Biochemist: How does a small helical binder grip a surface where arginines and a lysine sit among polar groups and patches of nonpolar carbon? Our target is an HTH hxlR-type domain-containing protein from Desulfovibrionaceae.

Target sequence: MGGKRRTGYSTELPGANVYTVPCPIIHALNLIGGKWKLPVLWHLFDAESVRYNELKRSVVGITNIMLTQCLRELEAAGLVSRNDFGEVPPRVEYSLTGRGRELLPALRELYKWGEKQLARTAEADPPSS

Starting minibinder, our initial reference: SLEEMYEDLKIQYEELAHDAEEARKNGDPEDEKELREMMKENEELLKLYKELIKKQKEEEENQ

Structure prediction before any mutation:
Amino acid sequence: MGGKRRTGYSTELPGANVYTVPCPIIHALNLIGGKWKLPVLWHLFDAESVRYNELKRSVVGITNIMLTQCLRELEAAGLVSRNDFGEVPPRVEYSLTGRGRELLPALRELYKWGEKQLARTAEADPPSS
Amino acid sequence: SLEEMYEDLKIQYEELAHDAEEARKNGDPEDEKELREMMKENEELLKLYKELIKKQKEEEENQ
Repeated sequence: MGGKRRTGYSTELPGANVYTVPCPIIHALNLIGGKWKLPVLWHLFDAESVRYNELKRSVVGITNIMLTQCLRELEAAGLVSRNDFGEVPPRVEYSLTGRGRELLPALRELYKWGEKQLARTAEADPPSS
Repeated sequence: SLEEMYEDLKIQYEELAHDAEEARKNGDPEDEKELREMMKENEELLKLYKELIKKQKEEEENQ
């Protein structure tokens, strides 16, 4: 039972190299970082499942290749599920996994922080009219 | 892989084509226009990936 004050900053240094210890925030960025993954995840929170063209419309500025690659990476990370209904014509839908839904509280906090930053930007550069 | 990306784009194209035709039948010309623009983007990507897959196979046969 170490001491109650164990925070990873004990009086003893980690093993041989501190820089080889994984940082949880860096790990999170490896899973959801980049320009498009968070916007895509954000739009998936409101629906049980979403078709490709609905996501494309919702994420302004994304190209088909960027969205397709983003969805593949999120699926490989275990955050998004791709459901192919096997129909003719084809119907494929995307939804969050349980692991993907665990991000919602963190993204809500990030959203709130972002709103504060937008307000500060508007305060520093108020509308001229 | 290139083949997996090609198949995803192809499935998306077929789904878009169906949705565009349904928008036409339902008298929604703005929705149809948007869907056909997405189809054009996928069409260009399908041509690109088909060529990339062909080049990959030629390199594997020469190796």

Structural biologist: The complex structures, and the binding effects judged from them, are all computed rather than measured.

Biochemist: What does methionine in place of Glu14 do, on the binder's first helix?

Structural biologist: Predicted binding hardly changes, so the reference stays. Either side chain rests against target Pro90, which suggests that charge matters little here.

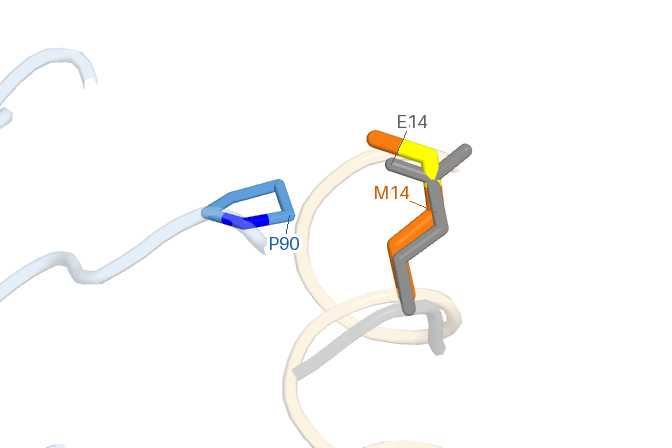
Methionine in place of Glu14 beside target Pro90, with the old side chain gray, the new one orange and target residues blue. Each close-up shows one of several predicted models, with close polar atoms joined by dashes; the discussion ignores those that don't recur across predictions.

Biochemist: And histidine in place of Gln12, on the same helix?

Structural biologist: The predicted effect is positive, making this the reference. Glutamine touches target Tyr52 and hydrogen-bonds to Thr68; histidine packs against both and bonds to target Tyr94. A flat ring may fill this spot better.

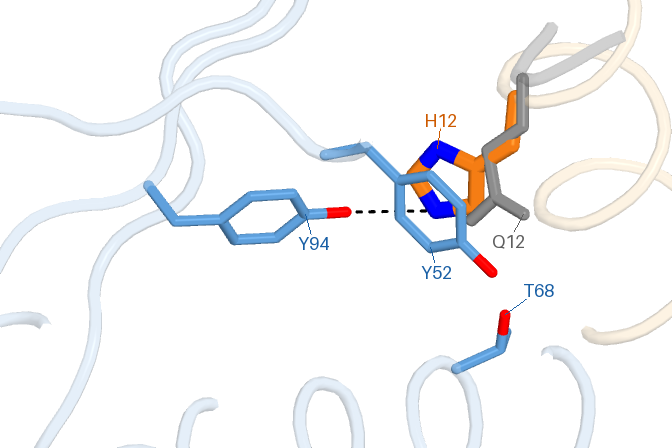
Histidine in place of Gln12, with target Tyr52, Thr68 and Tyr94.

Biochemist: What about valine in place of Glu15?

Structural biologist: It is predicted to strengthen binding, and is kept. Glutamate's salt bridge to target Arg51 and hydrogen bond to the Val92 backbone give way to packing against target Pro90 and Val92. That patch seems to prefer a nonpolar partner.

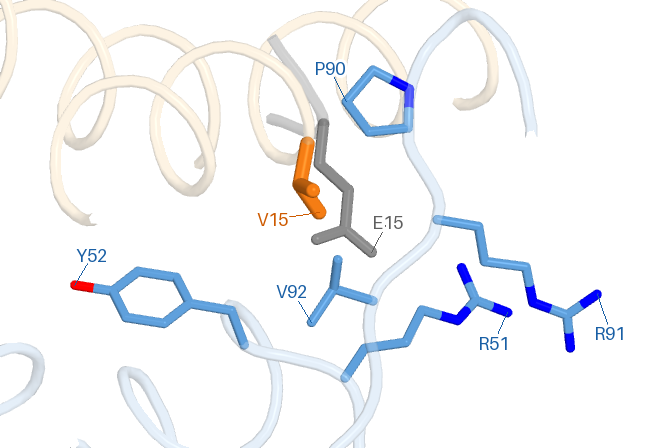
Valine in place of Glu15, with target Arg51, Pro90 and Val92.

Biochemist: Next door, phenylalanine in place of Leu16?

Structural biologist: The predicted effect is strongly negative, so leucine stays. Both touch target Tyr52 and Asn53, but binder Val15 loses target Val92, and binder Met38 loses target Arg57. Perhaps the ring fits poorly among these neighbours.

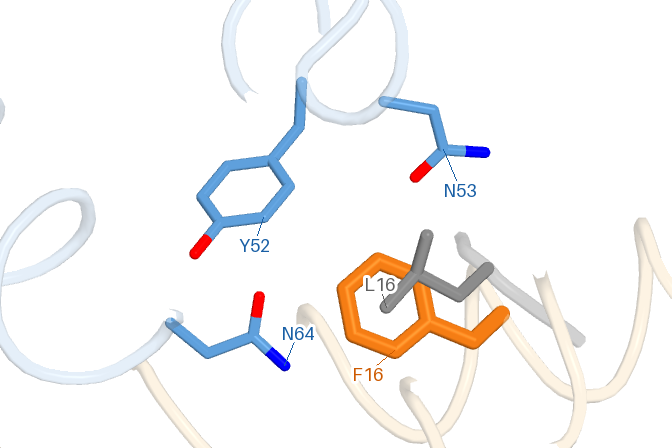
Phenylalanine in place of Leu16, with target Tyr52 and Asn53.

Biochemist: Suppose a round combines methionine in place of Val15, phenylalanine in place of Leu16 and, on the second helix, asparagine in place of Met38?

Structural biologist: Together they are predicted to strengthen binding, and all carry forward. Met15 extends valine's contacts to target Arg51 and Arg91, while Phe16 now also reaches target Lys56 and Asn64. Asn38 trades methionine's packing for hydrogen bonds to that same pair. The ring's value apparently depends on its neighbours, though no single mutation can take the credit.

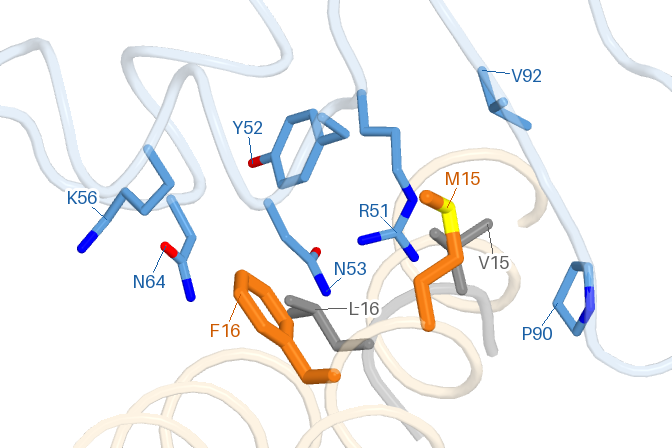
Methionine in place of Val15 and phenylalanine in place of Leu16, with target Arg51, Tyr52, Lys56 and Pro90.

Biochemist: How about proline in place of Ile11, aspartate in place of Phe16 and alanine in place of Asp31?

Structural biologist: Predicted binding is far weaker, and the reference stands. No reliable binding arrangement emerges. Proline may disrupt the helix beside target Pro90, while the other mutations remove aromatic packing and a salt bridge to target Arg57.

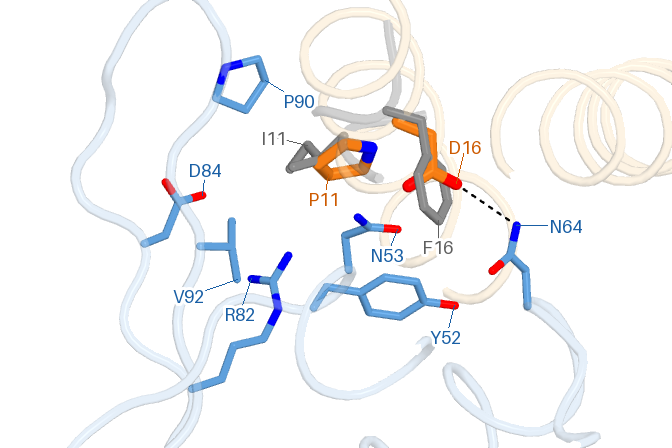
Aspartate in place of Phe16 and proline in place of Ile11, with target Tyr52 and Pro90.

Biochemist: Glutamine in place of Glu4, glutamine in place of Leu35 and tyrosine in place of Asn38?

Structural biologist: The predicted effect is negative, so none is kept. Both glutamines only graze the target, and the Glu4 salt bridge to target Arg72 disappears. Tyrosine leans on target Lys56 without asparagine's side-chain hydrogen bonds, a possible cost.

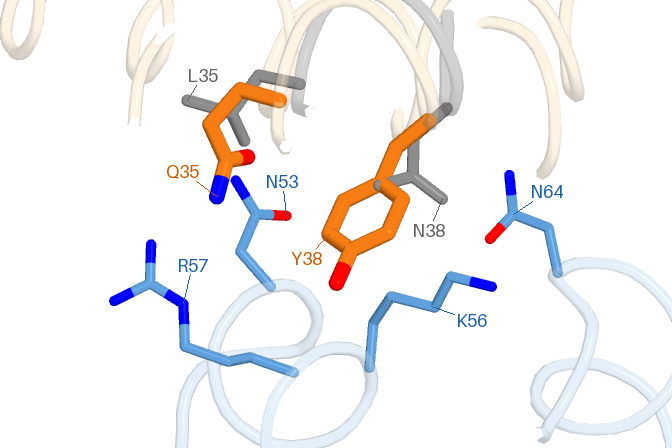
Tyrosine in place of Asn38 and glutamine in place of Leu35, with target Asn53, Lys56 and Asn64.

Biochemist: What if glutamine in place of Glu4 comes with phenylalanine in place of Leu9 and alanine in place of Glu14?

Structural biologist: That set is predicted to strengthen binding and becomes the reference. Phe9 keeps leucine's contact with target Thr68 and adds Ile65, plausibly burying more nonpolar surface. Gln4 lies against target Arg72 without a salt bridge, and Ala14 still meets target Pro90. Their contributions cannot be separated.

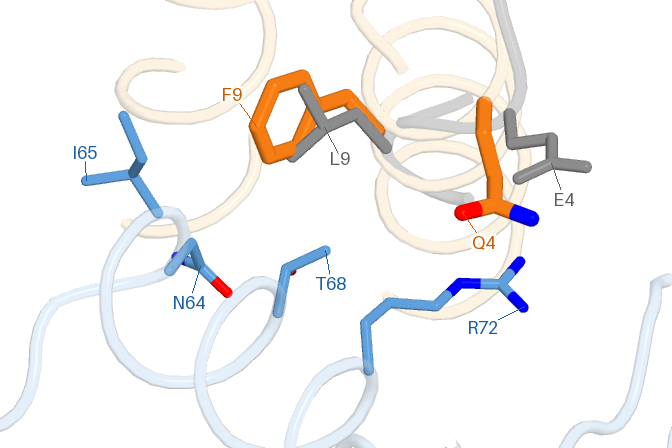
Phenylalanine in place of Leu9 and glutamine in place of Glu4, with target Ile65, Thr68 and Arg72.

Biochemist: Then glutamate in place of Asp8, asparagine in place of Phe16 and isoleucine in place of Leu45?

Structural biologist: A large negative effect is predicted, and they are dropped. Glu8 keeps the salt bridge to target Arg82 but loses Arg72. Asn16 offers a hydrogen bond to target Asn53 instead of broad ring packing, and Ile45 misses target Asn64.

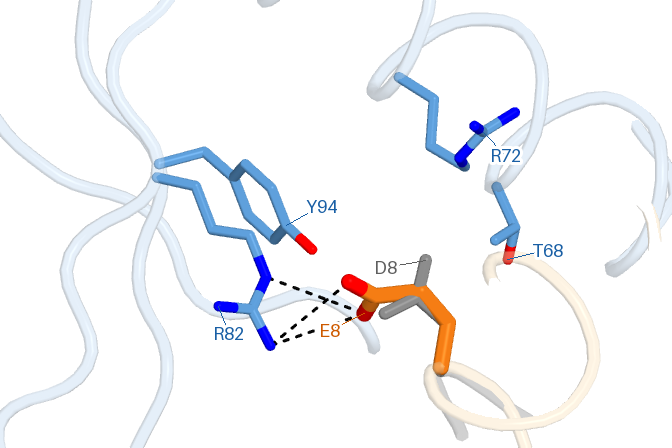
Glutamate in place of Asp8, with target Arg72 and Arg82.

Biochemist: And leucine in place of Phe16, glutamate in place of Asp19 and methionine in place of Asn38?

Structural biologist: They are predicted to weaken binding, so the reference holds. Glu19 preserves aspartate's links to target Arg51 and Asn53. The likelier costs are Leu16 reaching only target Tyr52, and Met38 replacing side-chain hydrogen bonds with packing.

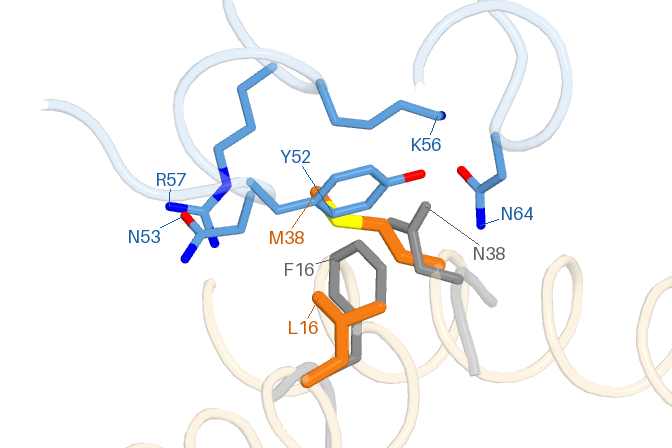
Methionine in place of Asn38 and leucine in place of Phe16, with target Tyr52, Lys56 and Asn64.

Biochemist: What follows from tyrosine in place of Ile11, methionine in place of His18 and tyrosine in place of Asp19?

Structural biologist: Much weaker predicted binding, so they are discarded. Tyr11 and Met18 add contacts around the target's Pro90 loop, but Tyr19 forfeits the salt bridge to target Arg51, and binder Asp8 loses target Arg82. Extra packing apparently cannot repay those charge pairs.

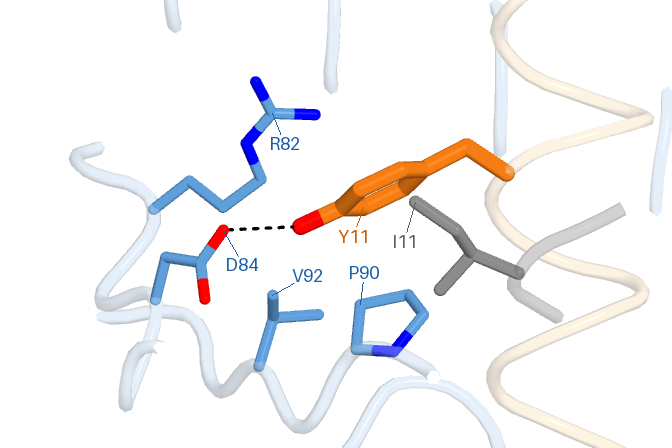
Tyrosine in place of Ile11, with target Arg82, Asp84, Pro90 and Val92.

Biochemist: Alanine in place of Asn26, isoleucine in place of Leu46 and asparagine in place of Glu60?

Structural biologist: The predicted effect is positive, giving a new reference. None of these positions steadily touches the target before or after, and binder Phe16 loses target Asn64. The contacts do not explain this gain.

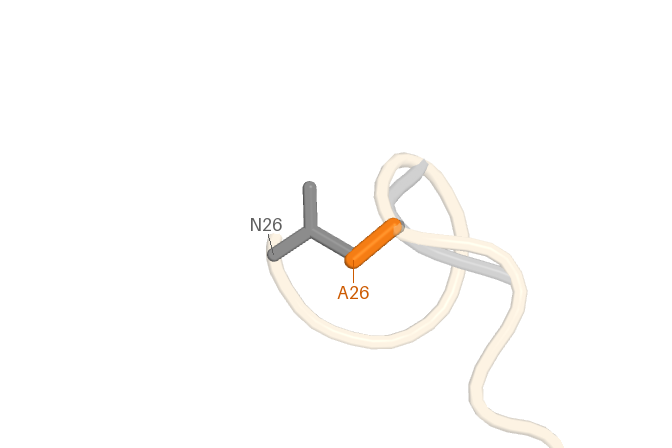
Alanine in place of Asn26, with no target residue near enough to draw.

Biochemist: Consider glutamate in place of Met15, glutamate in place of Asp31 and methionine in place of Asn38.

Structural biologist: This round is predicted to weaken binding greatly and is set aside. Glu31 still pairs with target Arg57. Glu15 bonds to the target's Val92 backbone but packs only against Pro90, and Met38 again lacks asparagine's side-chain hydrogen bonds. Either loss could matter.

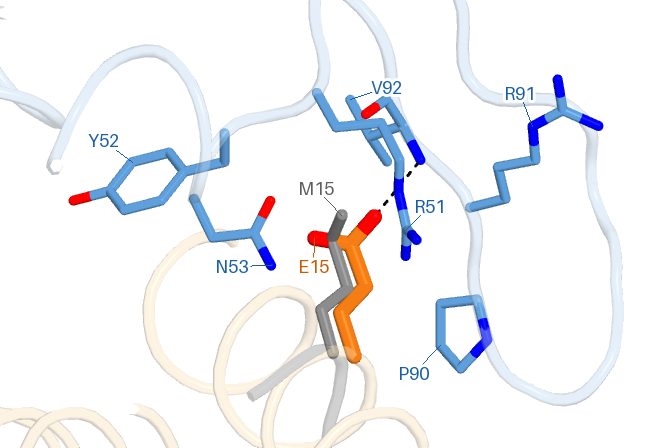
Glutamate in place of Met15, with target Tyr52, Pro90, Arg91 and Val92.

Biochemist: What about tyrosine in place of Phe16?

Structural biologist: The predicted effect is about neutral, and phenylalanine stays. Tyrosine retains target Tyr52 and Asn53 while losing Lys56, so either ring seems acceptable in this setting.

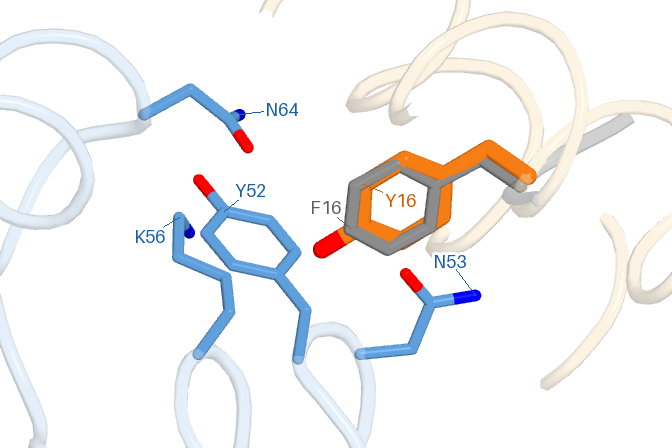
Tyrosine in place of Phe16, with target Tyr52, Asn53 and Lys56.

Biochemist: Methionine in place of Asp8, methionine in place of Asn38 and threonine in place of Asn42?

Structural biologist: Predicted binding falls sharply, leaving the reference unchanged. The binder's placement is too uncertain to read contacts from. Methionine cannot make aspartate's salt bridges to target Arg72 and Arg82, and both asparagines that bond to target Asn64 are replaced, so lost polar anchoring is plausible.

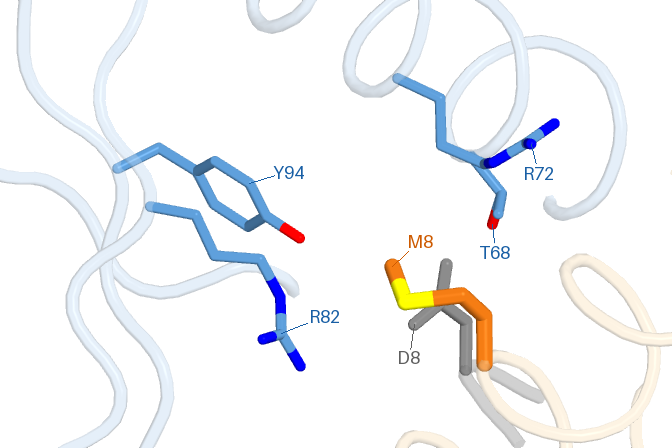
Methionine in place of Asp8, with target Thr68, Arg72 and Arg82.

Biochemist: And phenylalanine in place of His12, aspartate in place of Glu34 and aspartate in place of Asn42?

Structural biologist: Little change is predicted, so the reference remains. Phe12 gives up histidine's hydrogen bond, now to target Thr68, but adds packing against target Val92. The shorter Asp34 loses target Arg57, while Asp42 still bonds to target Asn64. Gains and losses may cancel.

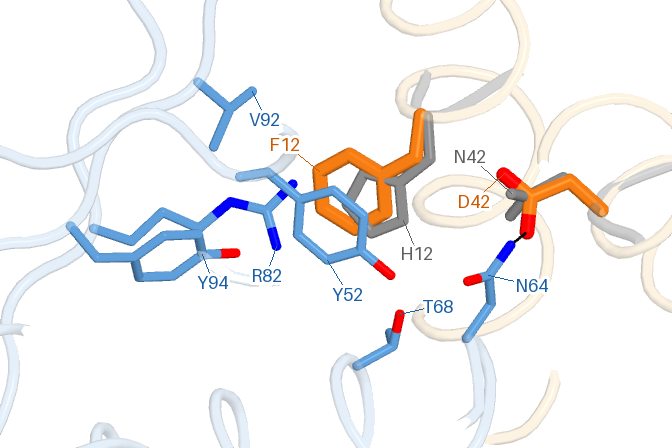
Phenylalanine in place of His12 and aspartate in place of Asn42, with target Tyr52, Asn64, Thr68 and Val92.

Biochemist: How do glutamate in place of Asp8, glutamine in place of His12 and threonine in place of Asn42 fare?

Structural biologist: Their predicted effect is strongly negative, and none is adopted. Glu8 again misses target Arg72, and Gln12 hydrogen-bonds to target Thr68 without the ring's packing there. Thr42 still bonds to target Asn64, but binder Asn38 no longer does.

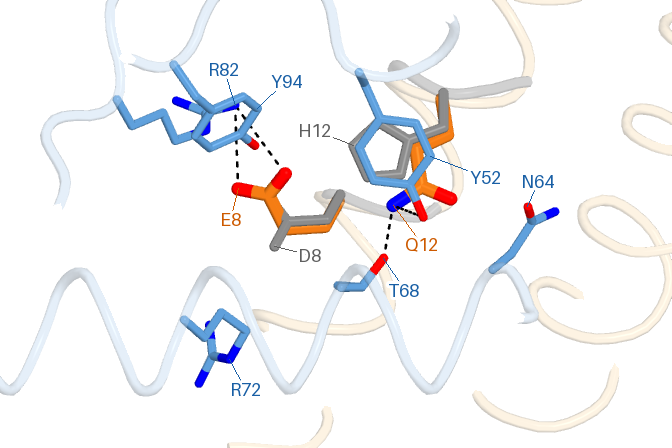
Glutamine in place of His12 and glutamate in place of Asp8, with target Tyr52, Thr68, Arg72 and Arg82.

Biochemist: Which design comes out best overall?

Structural biologist: The reference from round twelve, with a confidently modelled interface and far stronger predicted binding than the start. It carries Gln4, Phe9, His12, Ala14, Met15, Phe16, Ala26, Asn38, Ile46 and Asn60.

Its sequence: SLEQMYEDFKIHYAMFAHDAEEARKAGDPEDEKELRENMKENEELIKLYKELIKKQKEENENQ

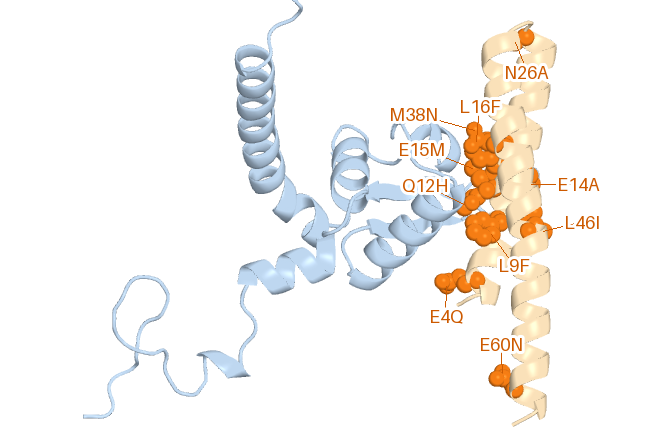
The final complex, with the target pale blue, the binder pale orange and side chains that differ from the start as orange spheres.

Biochemist: So what does this target want from a binder?

Structural biologist: The predictions favor packing flanked by acids. On the first helix, that means rings at 9 and 12 against target Ile65, Thr68 and Tyr52, a nonpolar residue at 15 against target Pro90 and Val92, and an aromatic at 16 when binder Met15 and Asn38 accompany it. Aspartate at 8 pairs with target Arg72 and Arg82, while acids at 19 and 31 meet target Arg51 and Arg57. On the second helix, small hydrogen-bonding residues at 38 and 42 suit target Asn64.

They disfavor lengthening or neutralizing Asp8, losing the acid at 19, glutamate at 15, small polar residues at 16, bulk at 38 and proline within the first helix. Most of those warnings come from combined mutations, so the individual blame is uncertain.